The target is ribose-5-phosphate isomerase from Alteromonadales. Its site is a helical surface where small nonpolar side chains lie among charged ones, and a 63-residue minibinder faces it with four strands and a loop.

Target sequence: MKYGLIILVLLSSSAFANNELSVCESHQSKYEKQSCLNQLIEEKKRDLRVITAEVNAIVVSQEETGISRGLGKEFSLNTENFKTYLNSHCSLYLGAIGANMGTGSVVASMECEYVMLEQRIKALSFIKR

Starting binder: MAYVYEDKDNELLEIEINGAIYAILRDKKTGKIYVFPFDPGAEKISEEEAEKYLEKYLKEAAQ

Computed backbone of the complex, before any changes:
């Protein structure tokens, strides 16, 4: 019985993670959907900037103990590398799903960006706890 | 524009200064100030200047 319960919980958790994007799928107009997605993305960009600043404080304070020299510079580079990775990944995504042309590419690009921002926020949250 | 955020551990100001976005964070327990520029090559701002921005916008947000 313990194996079956664990499997069901894990599957349910995976499905739940995608619900915020689905809020924007109720809109029938392309402009309404894009406006909805833009709002979600701007909220996540703000959340990302907040967690980035908090992690920087942790990183700089740890560097000042003298154990982790250069950690602040490493974090700044890591932050820039995330921006580059996001752009590269979403370009790859558009190509992979055949949406690199036309109006369908705008929505797909926005959804890709949202997912990338969510993943980055989650990764940084491990550092903050 | 400026955005103010606060939780139990930190006071944070996100502010644009001369076209660059900065996060100014104060640890509430130690009083230590951290400045993170989001734009590469942004001008350095002093902790004194950062504290002035933070105090100004925290007061404005409390009103």
């Amino acid at each position: 019985m313990k194996y079956g319960l664990i499997i069901l919980v894990l599957l349910s958790s995976s499905a739940f993670a995608n619900n915020e994007l689905s809020v924007c799928e109720s809109h029938q107009s392309k402009y309404e959907k894009q406006s909805c997605l833009n709002q979600l993305i701007e909220e996540k960009k703000r959340d990302l900037r907040v967690i980035t600043a908090e992690v920087n404080a942790i990183v700089v304070s740890q560097e000042e103990t003298g154990i982790s020299r250069g950690l602040g510079k490493e974090f700044s580079l890591n932050t820039e590398n995330f921006k580059t990775y996001l752009n590269s990944h979403c370009s790859l995504y558009l190509g992979a799903i055949g949406a690199n042309m036309g109006t369908g590419s705008v929505v797909a690009s926005m959804e890709c960006e949202y997912v990338m921002l969510e993943q980055r926020i989650k990764a940084l949250s491990f550092i903050k706890r | 524009m400026a955005y103010v955020y606060e939780d139990k551990d930190n006071e944070l100001l996100e502010i644009e200064i001369n076209g660059a976005i900065y996060a100014i964070l104060r640890d509430k327990k130690t009083g230590k100030i951290y400045v993170f520029p989001f734009d590469p090559g942004a001008e350095k701002i002093s902790e004194e200047e950062a504290e002035k921005y933070l105090e100004k916008y925290l007061k404005e947000a409390a009103q």

All structures and binding outcomes here are computational predictions, not measurements. Each mutant is compared with its parent, the best design so far. Residues belong to the binder unless marked as the target's.

Mutant 1 combines Y5S and F38A, and computed binding goes down sharply. In the parent, Y5 on strand 1 covers target V50, while loop residue F38 lies against target R49 and T52. With both rings gone, no reliable binding arrangement is found, probably because too much packing surface is lost.

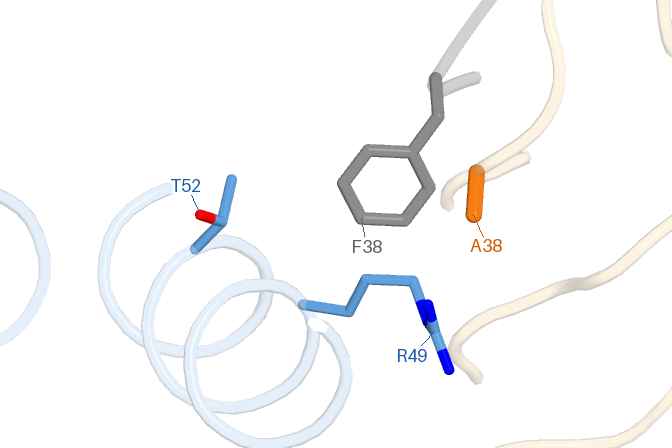
F38A near target R49 and T52, with the old side chain gray, the new one orange and target residues blue. Each close-up shows one of several predicted models, with close polar atoms joined by dashes; the text goes by what most predictions agree on, which may be fewer bonds.

With L12I and K32E, the modelled interface deteriorates severely. L12 on strand 2 touches target V50, and K32 on strand 4 forms a salt bridge with target E64. The mutant's placement is uncertain; charge repulsion, altered branching or both could be responsible.

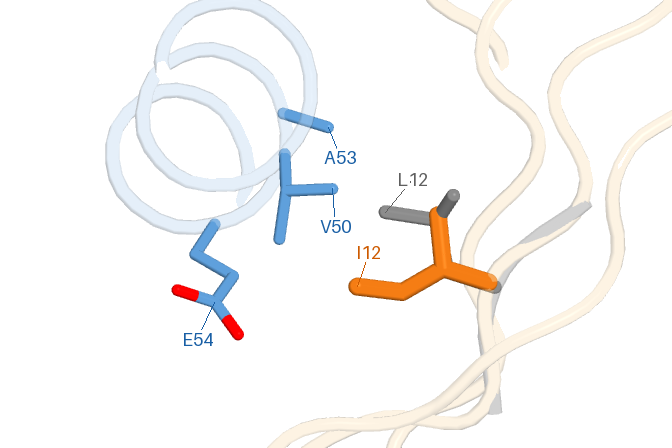
L12I, laid onto the parent's pose, near target V50, A53 and E54.

Mutant 3 carries E14D, I21H and P37S, and computed binding goes up, making it the parent. The shorter acid at position 14 keeps the salt bridge to target R49. On strand 3, H21 now rests against that arginine, where isoleucine made no lasting contact. Position 37 stays uninvolved, and L25 loses contact with target A53. Fuller engagement of the arginine may explain the gain, though no change is isolated.

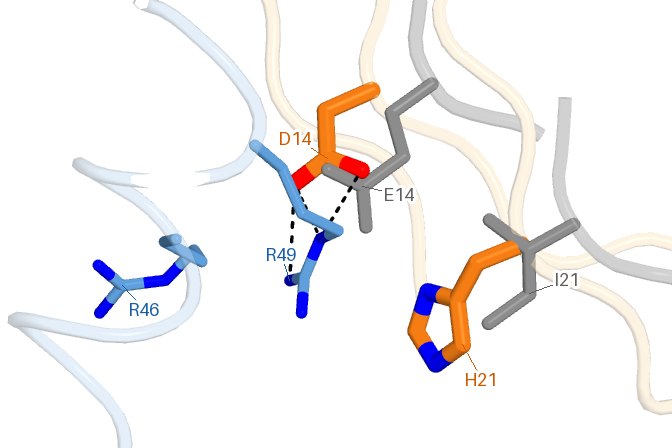
E14D and I21H beside target R46 and R49.

Together, Y3W, Y34V and F36H are predicted to destabilize the complex greatly. In the parent, Y3 meets target R46, Y34 covers target A57 and V60, and F36 reaches target T52, N56, F75 and T79. No dependable pose remains, perhaps because strand 4 loses nonpolar surface or the tryptophan fits poorly.

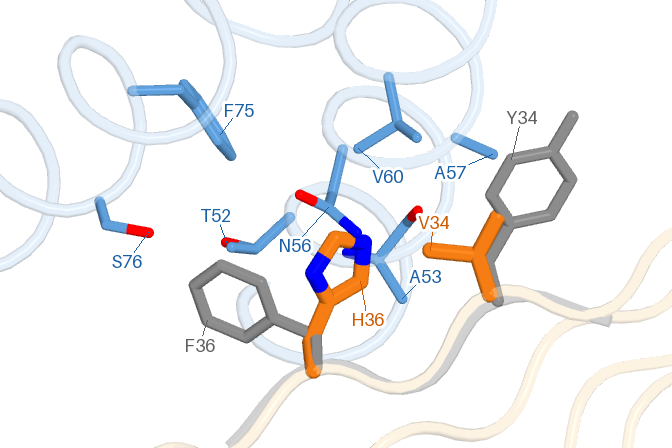
F36H and Y34V, overlaid on the parent's pose, near target T52, N56, A57, V60 and F75.

Mutant 5 pairs A23V with F36L, and the modelled interface improves. A23 on strand 3 only grazes target A53, whereas valine packs against target R49 and A53. L36 gives up target F75 and T79, keeps target T52 and N56, and adds target A53. The two aliphatic side chains appear to fit well around this small alanine, and both are carried forward.

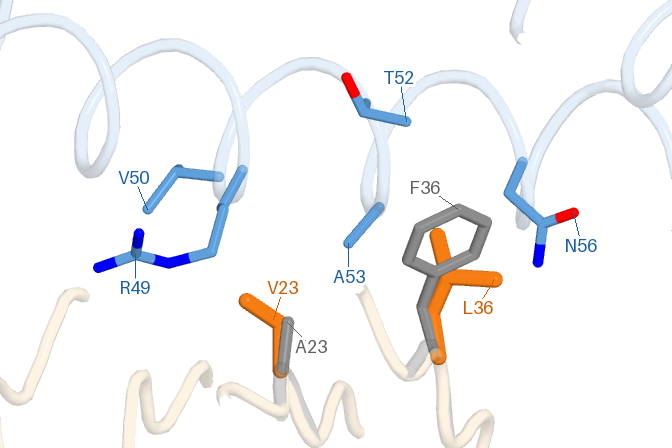
F36L and A23V near target R49, T52, A53 and N56, with the old binder laid onto the new pose.

A2I and F38Y send computed binding steeply down. A2 has no stable partner on the target, while F38 lies on target R49 and T52. The mutant cannot be placed reliably. The added hydroxyl may be hard to accommodate, but an effect of A2I is not excluded.

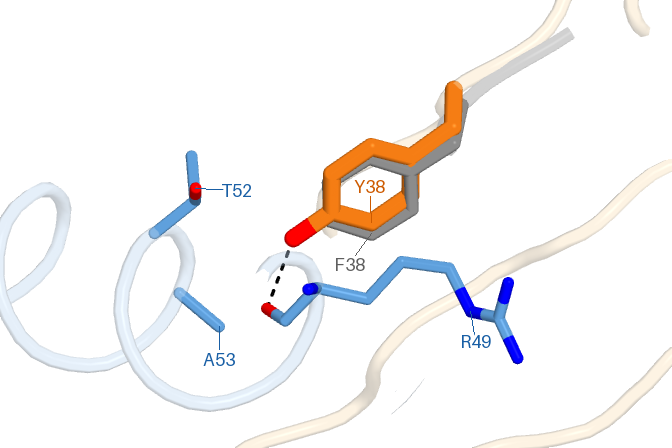
F38Y beside target R49, T52 and A53.

In mutant 7, with L12Y and Y57L, the modelled interface deteriorates greatly. The parent's L12 contacts target V50 and E54, while Y57 in the binder's helix has no regular contact. With no trustworthy pose, crowding by the new ring and disturbance of the binder's fold both remain possible.

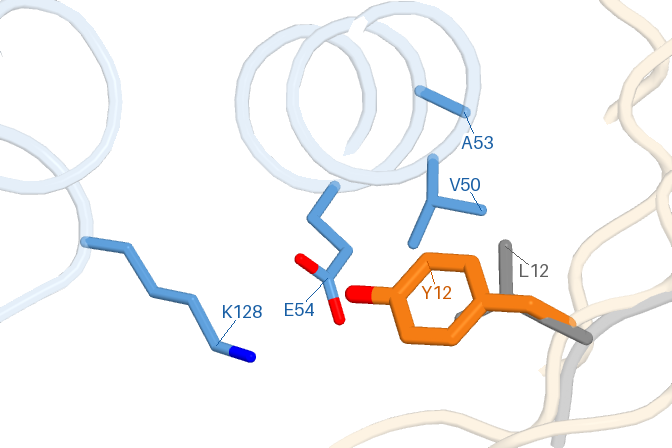
L12Y, placed on the parent's pose, near target V50, E54 and K128.

The pair D14Q and H21E is predicted to destabilize the complex severely. D14 touches target R46 and pairs with target R49, on which H21 also rests. The mutant has no convincing pose, suggesting that an acid at position 21 cannot substitute for this arrangement of charge and ring.

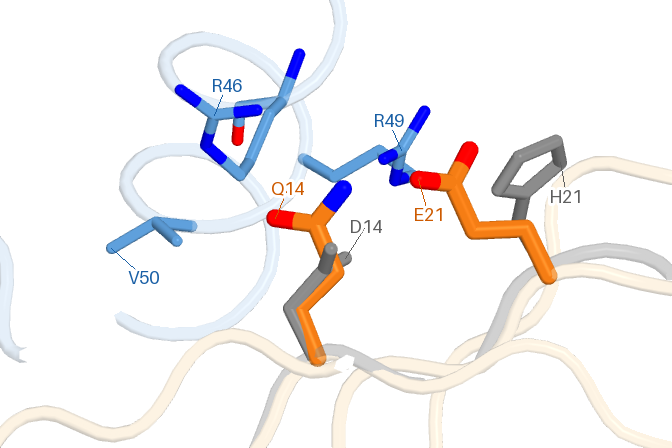
D14Q and H21E, laid onto the parent's pose, near target R46, R49 and V50.

Mutant 9 introduces L25V, F38Y and E60L, and computed binding falls far below the parent's. L25 on strand 3 spans target E54 and A57, F38 covers target R49 and T52, and helix residue E60 has no persistent contact. The new geometry is unresolved. Valine may be too short, and F38Y appears in a second large loss, again with other changes.

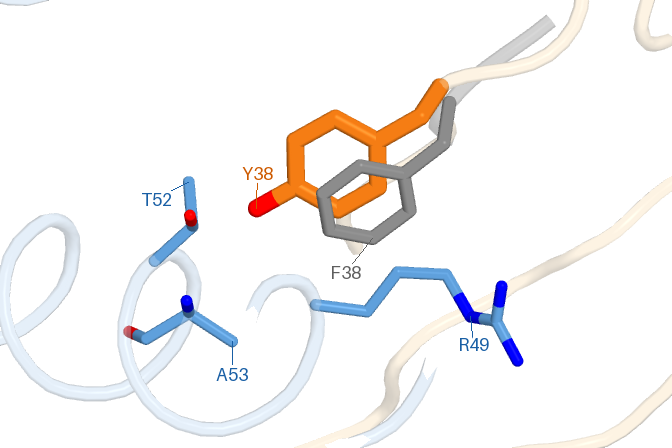
F38Y, overlaid on the parent's pose, near target R49, T52 and A53.

After N10D and L12H, the modelled interface deteriorates drastically. On strand 2 of the parent, N10 brushes target E54 and L12 packs against target V50 and E54. No clear pose emerges. Aspartate could repel the glutamate, and histidine is probably a poorer partner for valine than leucine is.

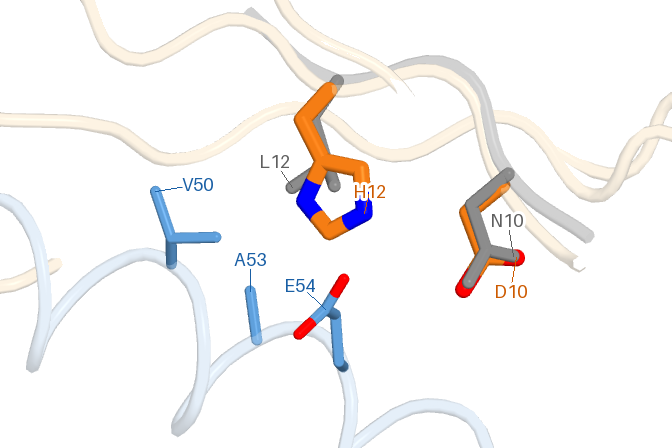
L12H and N10D, placed on the parent's pose, near target V50, A53 and E54.

Mutant 11, with L12Y, L25M and E60D, is predicted to destabilize the complex strongly. The parent's two leucines together cover target V50, E54 and A57, while E60 makes no lasting contact. The mutant's contacts are uncertain, but a bulky ring and a flexible methionine may match this surface less closely.

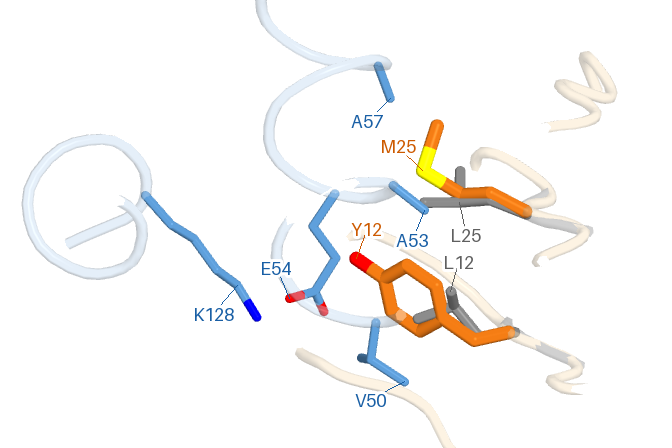
L25M and L12Y, laid onto the parent's pose, near target V50, E54 and A57.

With A2W and L36H, computed binding drops sharply. A2 lacks a steady partner, whereas L36 sits among target T52, A53 and N56. As in mutant 4, histidine at position 36 accompanies the loss of a reliable pose, which suggests that this patch prefers a nonpolar side chain.

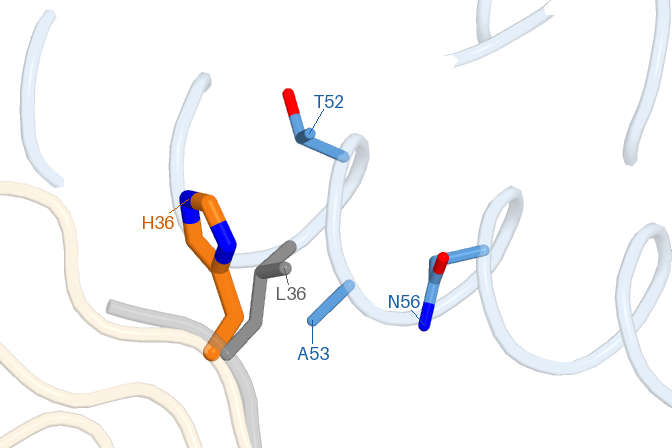
L36H, overlaid on the parent's pose, near target T52, A53 and N56.

Mutant 13 adds two tryptophans, V23W and K59W, and the modelled interface deteriorates severely. V23 fits against target R49 and A53, while K59 in the helix has no consistent contact. The binder no longer docks convincingly, plausibly because an indole is too large for the middle of the interface.

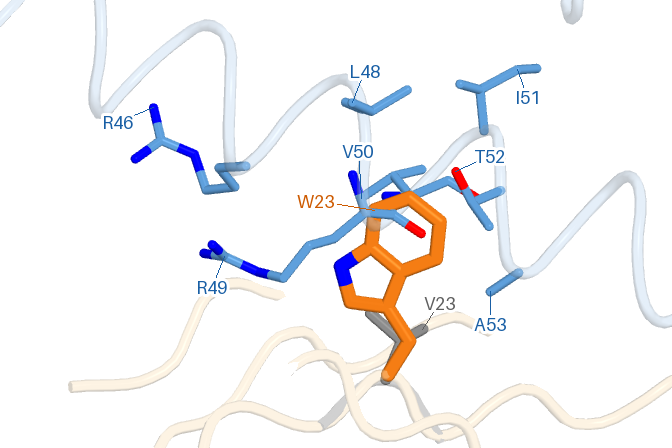
V23W, placed on the parent's pose, near target R49, V50, T52 and A53.

Y5K and Y53L together are predicted to stabilize the complex, and this mutant becomes the parent. Position 5 trades packing on target V50 for a salt bridge with target E54, and Y3 takes up the contact with that valine. The new charge pair seems to outweigh the closeness of K5 to target K128. Position 53 has no steady contact before or after, though it could contribute indirectly.

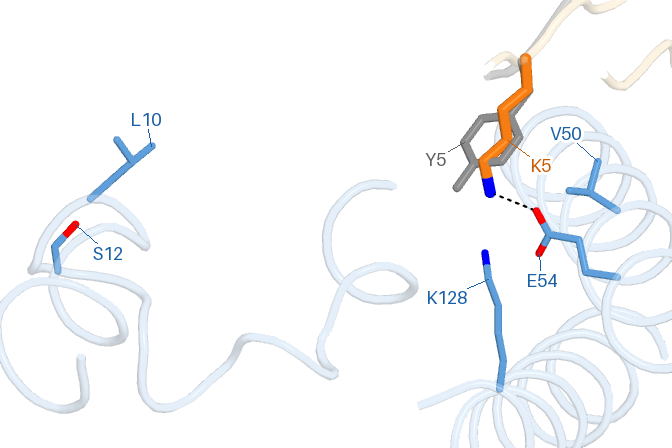
Y5K beside target V50, E54 and K128.

Mutant 15 makes the changes D7Y and N10K, and computed binding goes down steeply. D7, although near target E54, forms a salt bridge with target K128; tyrosine loses it and only skims target V50 and E54. K10 pairs with target E54 and sits near target K128, while K5 leaves both. One lysine apparently just displaces the other, leaving the lost D7 bridge uncompensated.

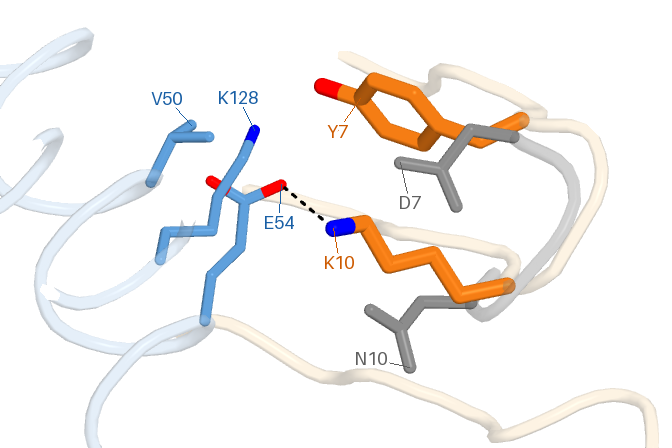
D7Y and N10K beside target V50, E54 and K128.

With K5G, L25E and L36A, the modelled interface deteriorates greatly. Glycine cannot keep the bridge to target E54, glutamate puts an acid where L25 lay on target E54 and A57, and alanine offers little to target T52, A53 and N56. Any of these could account for the lack of a credible pose.

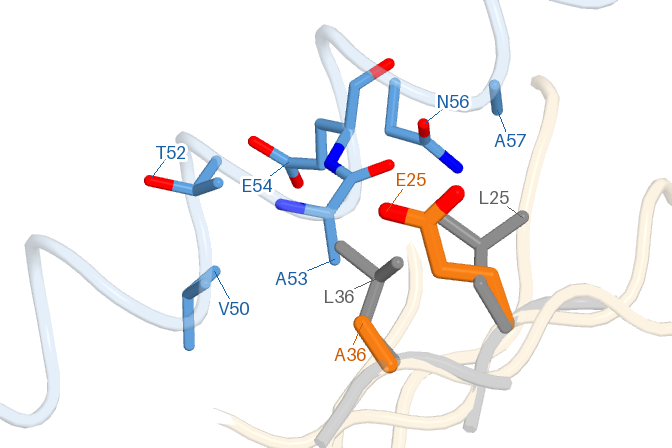
L25E and L36A, laid onto the parent's pose, near target T52, A53, E54, N56 and A57.

Mutant 17 combines L12Y, P40T and E43K, and computed binding goes down. Y12 keeps leucine's contact with target V50 and adds packing and a hydrogen bond to target E54, but K5 loses its salt bridge there. Neither loop position has a steady contact before or after, so the exchange of a charge pair for a hydrogen bond may explain the decline.

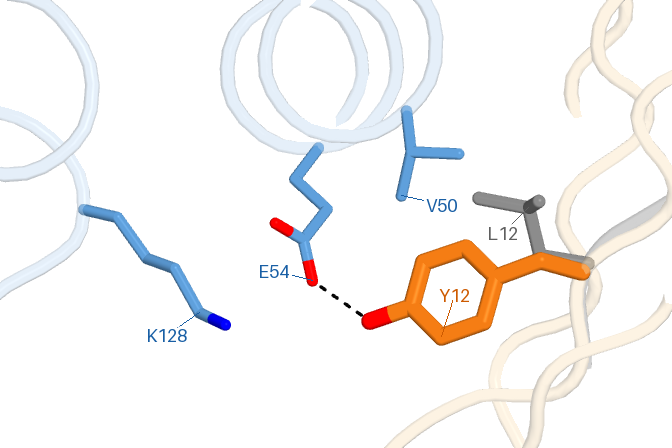
L12Y beside target V50, E54 and K128.

The best design overall is mutant 14, which carries Y5K, E14D, I21H, A23V, F36L, P37S and Y53L. Its computed binding is far above that of the start, and its interface is predicted with confidence.

Final binder: MAYVKEDKDNELLDIEINGAHYVILRDKKTGKIYVLSFDPGAEKISEEEAEKLLEKYLKEAAQ

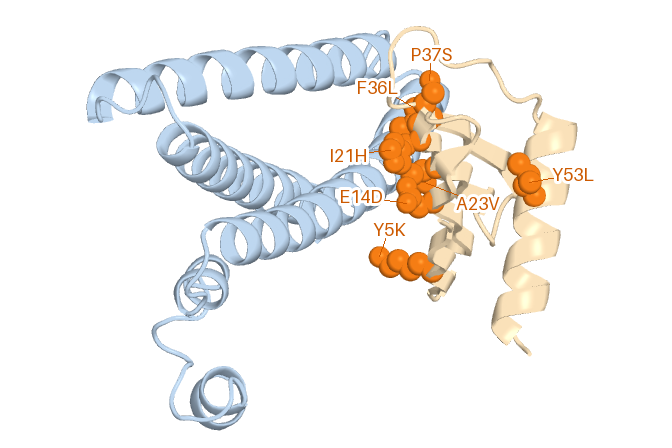
The final complex, with the target pale blue, the binder pale orange and side chains that differ from the start as orange spheres.

The predictions favor a binder with medium-sized aliphatic side chains at its centre: V23 and L36 around target A53, L12 on target V50, and L25 on target E54 and A57. Aromatic rings flank them, with Y3 on target R46 and V50, Y34 on target A57 and V60, and F38 on target R49 and T52. Complementary charges complete the modelled interface. D14 pairs with target R49, which H21 also contacts, K5 with target E54, D7 with target K128, and K32 with target E64.

Because every mutant combines changes, what to avoid is inferred. The predictions disfavor designs with bulky rings at positions 12 or 23, polar or much smaller residues in place of the central leucines, or alanine or tyrosine at position 38. They also disfavor new contacts with target E54 that come at the cost of an existing salt bridge.